# Mutating a minibinder against a PIN domain protein

The target is a PIN domain-containing protein from Acidobacteriota.

Target sequence: MSYFTYDTSVIISRKLADLPGLPGSFLMSAVVLMELTASARDDSERKLYERLFRQYQQDNSLIVPDDDDWLLASRILFWLTQGRRRTARGKLKRMPTGAAQRMALDVLIAVSARRWKATVVTENYDDFKAIQRYCNTKVAKASDFFRRR

Starting binder sequence: EKIEGNKYALHLFIFILLILFKKAKSDGDERKKLLDEINELIEKMFSFKRRVKKSNSSSSEAVEKQLEEIQKQFQEIVEKLEKSQ

Predicted starting complex, target first:
């Protein structure tokens, strides 16, 4: 059985007409739910995401990073940061805090999905391709995944 | 085969509801009612998934009827969300 998951970019950008047949079983990323919860406009929307978390948890279809995932994620972040510093002597060695945090969440999504052999479907393909250099994870462009026939 | 594809498509419906809800301009009691309807439908979707998994049967008339009810309710909520634009 093949698995797939979405990163947050897919959830915020997809249109209704993009409903293809699914090639496998969906798993929800707890990291993605955390991002959605943080973006909630009010308490009622926050509670919706909390109920979703509980439903996927009860269904045994919630991807949660474990301790080894956290350690691997920290290594990948180190490697990604060092690679960029090499090309940016003196001027580009510092990352904005928000960008570093966003990179960390993408890495956690990819690493935790890896343990399930789940394909990460994303609108930010280049970001996940960069992560893929250091992690045996499957990545698909959302446009390819949802293409109509 | 097509029935199995439809079982897994329910999670895309959840995402479409979330996408439309985040774009909707409803507020107050209207927004709260929409959220309640979305929660109810999501609960039905998970209940359906558990029923199909437990029964080991993919072709019962009851399963197909339940899926049709979910799809109808999905479409009704989508129409409400689109009107809230």
């Amino acid at each position: 059985m093949s698995y797939f998951t979405y990163d947050t970019s897919v959830i915020i950008s997809r249109k209704l007409a993009d409903l293809p047949g699914l090639p496998g079983s969906f798993l929800m990323s707890a990291v993605v739910l955390m991002e959605l919860t943080a973006s909630a406009r009010d308490d009622s929307e926050r509670k919706l995401y909390e109920r979703l978390f509980r439903q996927y948890q009860q269904d045994n279809s919630l991807i949660v990073p474990d301790d080894d995932d956290w350690l691997l994620a920290s290594r990948i972040l180190f490697w990604l940061t060092q690679g960029r510093r090499r090309t940016a002597r003196g001027k580009l060695k510092r990352m904005p805090t928000g960008a570093a945090q966003r990179m960390a969440l993408d890495v956690l999504i990819a690493v935790s999905a890896r343990r399930w052999k789940a394909t990460v479907v994303t609108e930010n393909y280049d970001d996940f391709k960069a992560i893929q250099r250091y992690c045996n994870t499957k990545v698909a462009k959302a446009s390819d995944f949802f293409r109509r026939r | 085969e097509k029935i199995e594809g439809n079982k897994y498509a329910l999670h895309l419906f959840i995402f479409i509801l979330l996408i439309l809800f985040k774009k909707a301009k409803s507020d107050g009691d209207e927004r709260k009612k929409l959220l309640d309807e979305i929660n109810e439908l999501i609960e039905k979707m998970f209940s359906f998934k558990r029923r199909v998994k437990k029964s080991n049967s993919s072709s019962s008339e009851a399963v197909e009827k339940q899926l049709e009810e979910i799809q109808k309710q999905f479409q009704e909520i989508v129409e409400k969300l689109e009107k809230s634009q």

Every structure and change in binding here is predicted, not measured.

## Trial 1: L12→Y and I38→L

The starting design is our first baseline. Its L12, in helix 1, packs against target L19 and P20, while I38, in helix 2, grazes target L48. My read on the prediction: probably no real difference in affinity.

Y12 keeps the packing and hydrogen-bonds to the backbone of target L19, while L38 stays marginal. The extra bond may only replace one made with water. Neither mutation is kept.

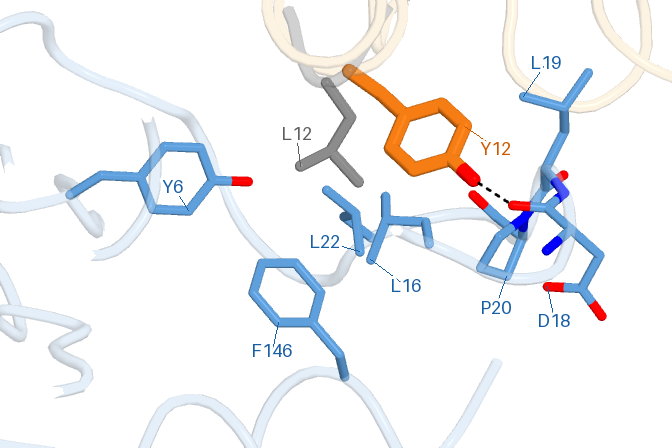
L12→Y near target L19 and P20, with the old side chain gray, the new one orange and target residues blue. Dashes in these pictures mark polar contacts in a single prediction; only those that persist from model to model count as bonds in the text.

## Trial 2: I42→L and K49→F

In helix 2, I42 rests on target L52, and K49 forms a salt bridge with target D59. The variant is predicted to engage the target less strongly than the baseline.

L42 still meets L52, but F49 finds no stable partner, and binder F46 loses contact with D59. The missing salt bridge is the likelier cause, though the mutations are not tested separately. Both are dropped.

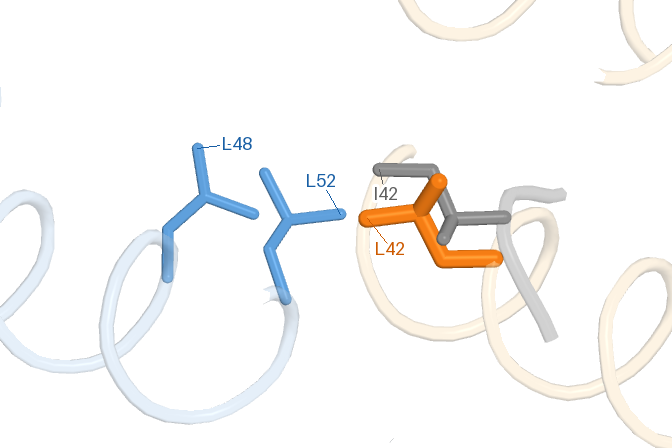
I42→L beside target L48 and L52.

## Trial 3: R31→Y

Binder R31, in helix 2, pairs with target D42 and E45 but lies near the like-charged R41. The modelled variant binds about equally, probably.

Y31 hydrogen-bonds to both acids. Weaker attraction to them may be offset by relief from the repulsion. R31 stays.

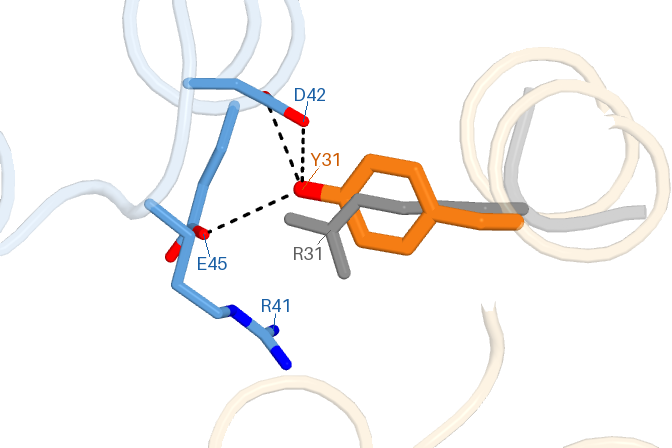
R31→Y among target R41, D42 and E45.

## Trial 4: E43→Q

Binder E43, in helix 2, only brushes target Q55. I read the prediction as probably no change in affinity.

Q43 is just as peripheral, suggesting that the charge matters little here. Binder R50 loses its hydrogen bond to Q55 at no apparent cost. The baseline stands.

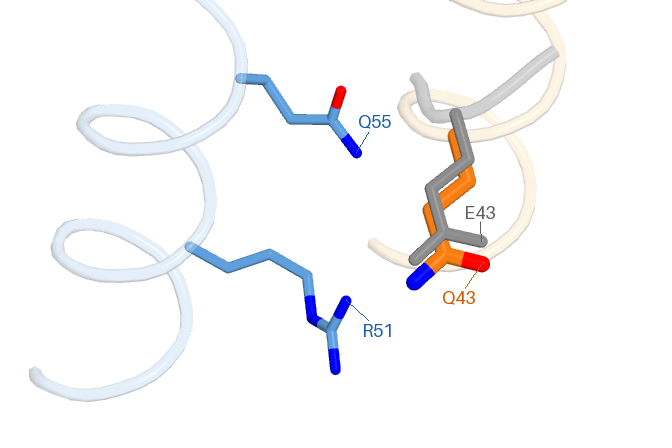
E43→Q near target R51 and Q55.

## Trial 5: F15→Y and R31→K

F15, in helix 1, packs against target Y6 and I11, and R31 pairs with target D42 and E45. In the model, this variant engages the target about as strongly as the baseline.

Y15 keeps its partners and adds target V10, while K31 preserves both salt bridges. Retaining the ring and the charge probably explains the tie. Neither is carried forward.

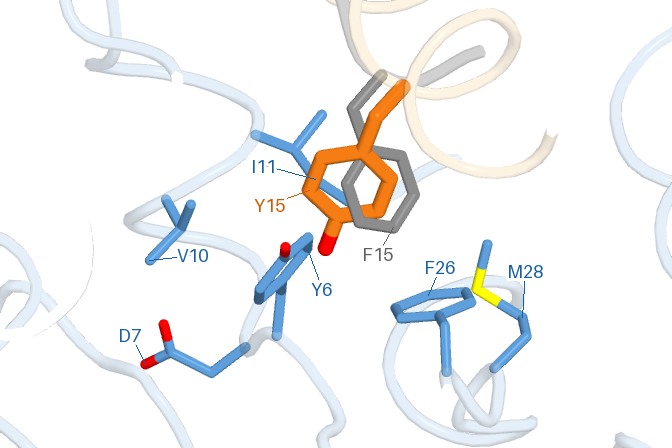
F15→Y beside target Y6, V10 and I11.

## Trial 6: Y8→R

Y8, in helix 1, lightly contacts target L22, G24 and S25. The variant is expected to bind about equally.

R8 skims target M1, L22 and G24 without forming a salt bridge, so its charge seems to go unused. Y8 stays.

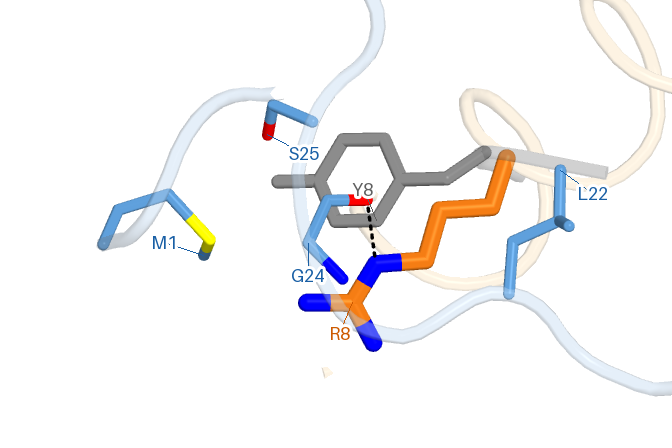
Y8→R near target M1, L22, G24 and S25.

## Trial 7: I19→L

Binder I19, in helix 1, leans on target R14. My read on the model: affinity is probably unchanged.

L19 also reaches target I12 and S13, but binder L18 comes away from target L52. Packing appears redistributed rather than improved, and I19 stays.

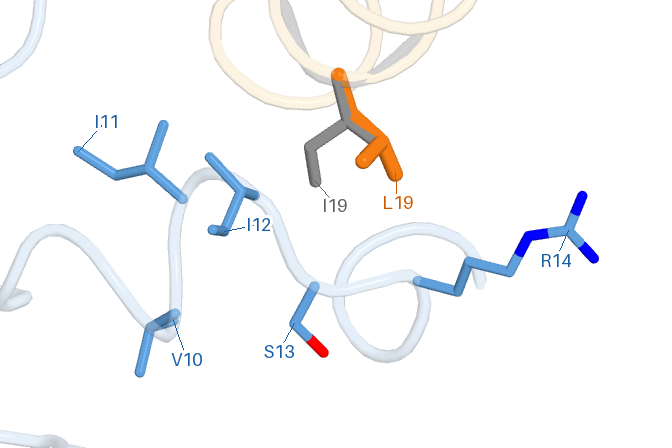
I19→L beside target I12, S13 and R14.

## Trial 8: F46→L

Binder F46, in helix 2, lies across target Q55, Y56 and D59. The variant is predicted to engage the target far less strongly than the baseline.

L46 reaches only Q55. Packing also disappears between binder K49 and target D59, and between binder L35 and target L48. Leucine is hydrophobic too, but it probably lacks the reach and flat face needed to cover this patch. F46 stays.

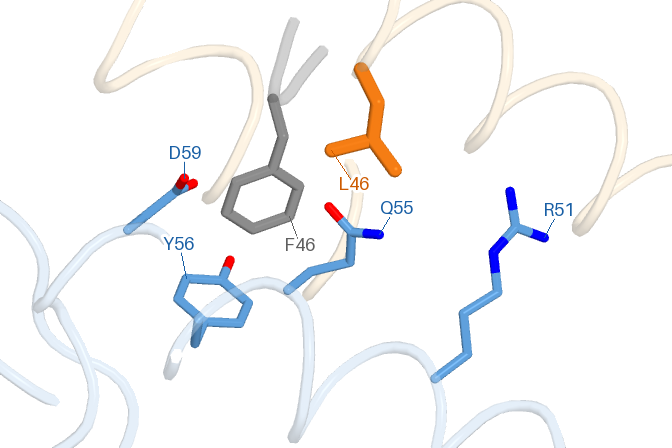
F46→L against target Q55, Y56 and D59.

## Trial 9: H11→M

H11, in helix 1, packs on target F26 and Y56 and hydrogen-bonds to the latter. The computed variant binds about as well, probably.

M11 makes only glancing contact with either ring. New packing, including binder L12 on target F26, may compensate. H11 is retained.

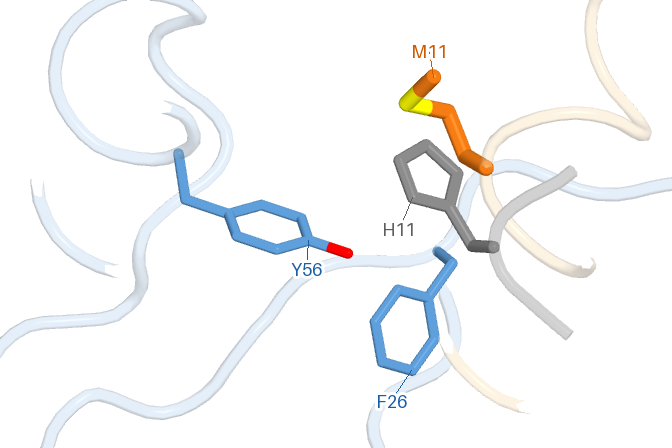
H11→M near target F26 and Y56.

## Trial 10: E82→Y

E82, in helix 3, sits just within reach of target L16. I take the prediction to mean no real difference in affinity.

Y82 now packs on that leucine, but one contact at the rim probably buries too little surface to matter. The baseline is unchanged.

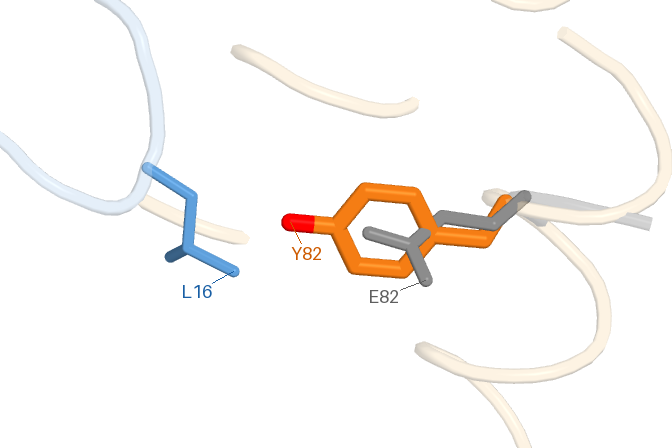
E82→Y beside target L16.

## Trial 11: A9→L

Binder A9, in helix 1, grazes target L22. The modelled variant engages the target about as strongly as the baseline.

L9 makes no lasting target contact, so its added hydrophobic surface apparently buys nothing. A9 stays.

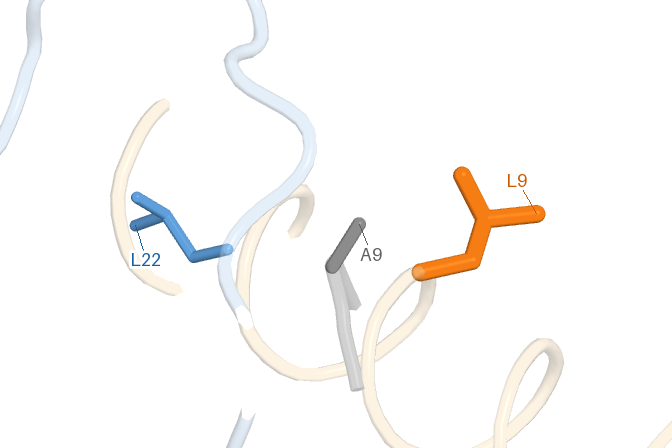
A9→L near target L22.

## Trial 12: F13→L and K22→R

In helix 1, F13 has no consistent target partner, while K22 hydrogen-bonds to target S39 and pairs with E45. The variant is predicted to bind better.

L13 also lacks a partner. R22 keeps lysine's interactions, packs on target L36 and hydrogen-bonds to target Y49. Arginine's broad guanidinium group can serve several partners at once, which makes it the plausible source of the gain, although neither mutation is tested alone. Both enter the new baseline.

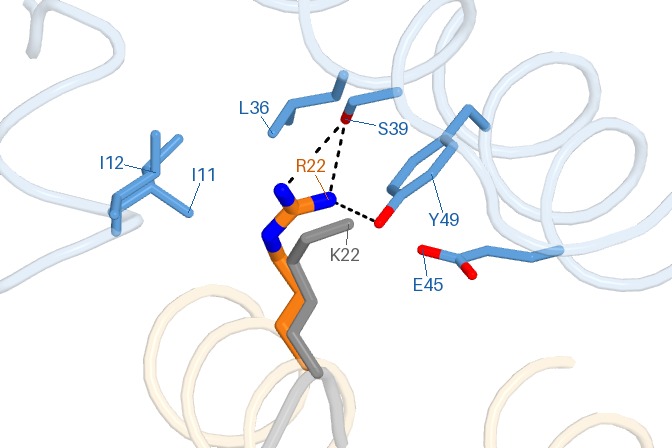
K22→R among target L36, S39, E45 and Y49.

## Trial 13: N39→M and E43→L

In helix 2 of the new baseline, N39 contacts target L48, and E43 brushes target Q55. My read on the prediction: probably the same affinity.

M39 packs on target L48 and R51, and L43 on Q55. Hydrophobic contact with these partly polar neighbors seems to offer little. Neither is kept.

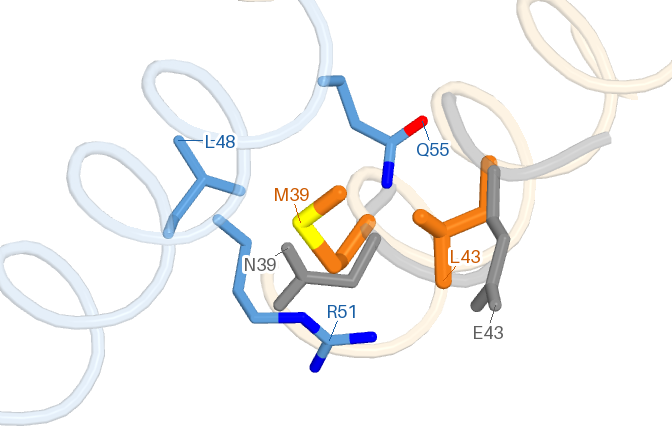
N39→M and E43→L near target L48, R51 and Q55.

## Trial 14: I16→D

Binder I16, in helix 1, packs against L16 in a target loop. The variant is predicted to engage the target more strongly than the baseline.

D16 keeps that contact, forms a salt bridge with target R14 and hydrogen-bonds to the backbone of target A17. The binder also shifts: its L12 gains target Y6 and R14, its L13 reaches target L19, and its Y8 leaves the surface. The carboxylate probably satisfies polar groups that isoleucine cannot, and the repacking may help too. D16 joins the baseline.

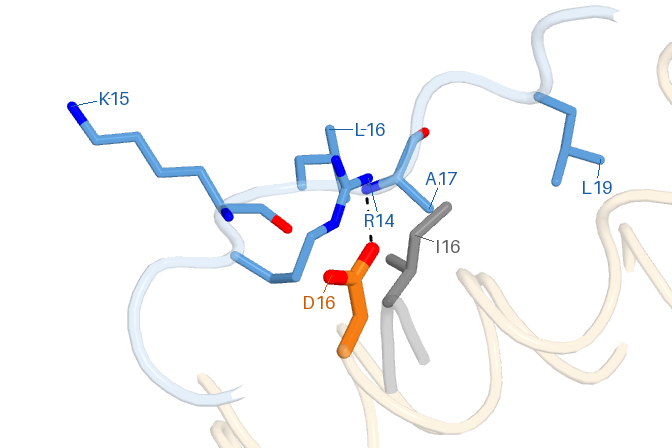
I16→D beside target R14, L16 and A17.

## Trial 15: L12→F and K32→I

Binder L12 now packs on target Y6, R14 and P20, while K32, in helix 2, skims target S44. The variant is expected to bind about equally.

F12 keeps Y6 and trades the other partners for target L19, L22 and F146. I32 remains peripheral. As in trial 1, position 12 seems to accept a ring without clear benefit. Both mutations are set aside.

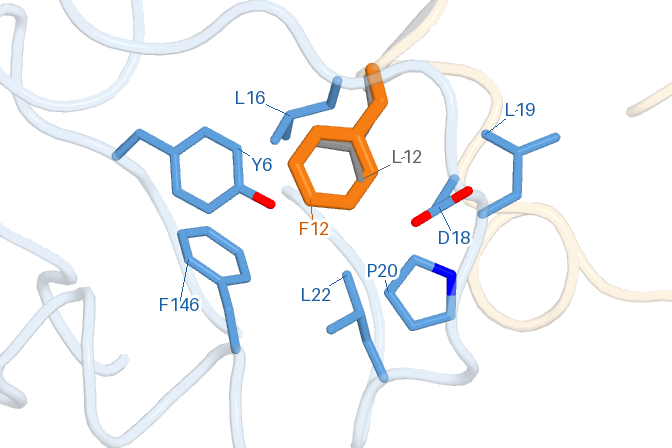
L12→F among target Y6, L19, L22 and F146.

## Trial 16: Y8→F

Since the shift, binder Y8 has no stable target contact. My read on this prediction: probably a loss in affinity.

F8 has no partner either, and arginine was tolerated here before the shift, so direct contacts do not explain the result. The effect may be indirect, since binder L12, L13 and L18 lose packing on target R14, L19 and L52, respectively. Y8 stays.

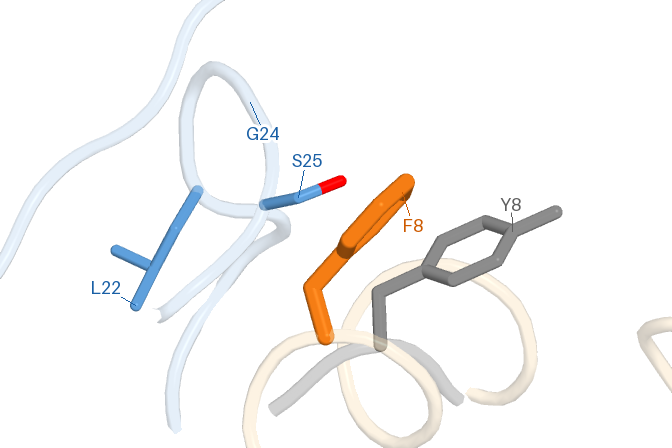
Y8→F with target L22, G24 and S25.

## What this target wants from a binder

The best design comes from trial 14 and carries F13→L, I16→D and K22→R. It is predicted to bind far better than the starting design, with a confidently modelled interface.

Final binder sequence: EKIEGNKYALHLLIFDLLILFRKAKSDGDERKKLLDEINELIEKMFSFKRRVKKSNSSSSEAVEKQLEEIQKQFQEIVEKLEKSQ

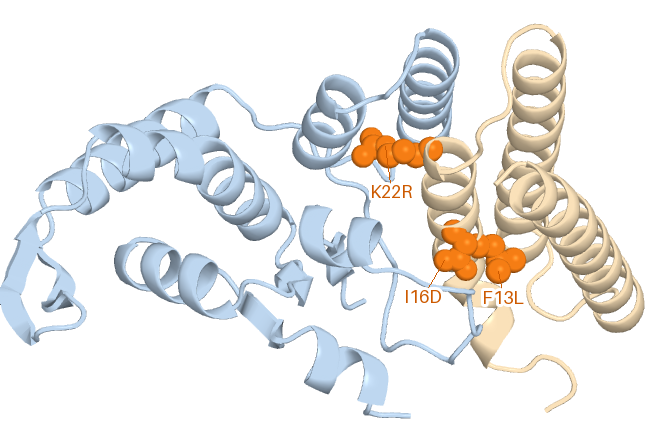
The final complex, with the target pale blue, the binder pale orange and side chains that differ from the start as orange spheres.

The predictions favor a hydrophobic face on helices 1 and 2. Binder F15 covers target Y6, I11, F26 and M28, with H11 and L12 also meeting Y6. Binder I14, L18, F21, L35, I38 and I42 together cover the target helix bearing L48 and L52. Position 46 appears to need a large aromatic side chain across target Q55, Y56 and D59.

Around that face, the predictions favor charges matched to specific partners: aspartate at binder position 16 for target R14 and the A17 backbone, arginine at 22 for target S39, E45 and Y49, and lysine at 49 for target D59. The evidence is clearest for position 16, since the other two changed only in pairs. Positions 11, 12, 19 and 31 look more forgiving.

The models argue against shrinking F46 to leucine, giving up the K49 salt bridge or replacing Y8 with phenylalanine. Extra hydrophobic bulk at binder positions 9, 39, 43 and 82 brings no predicted gain, even where it adds contacts.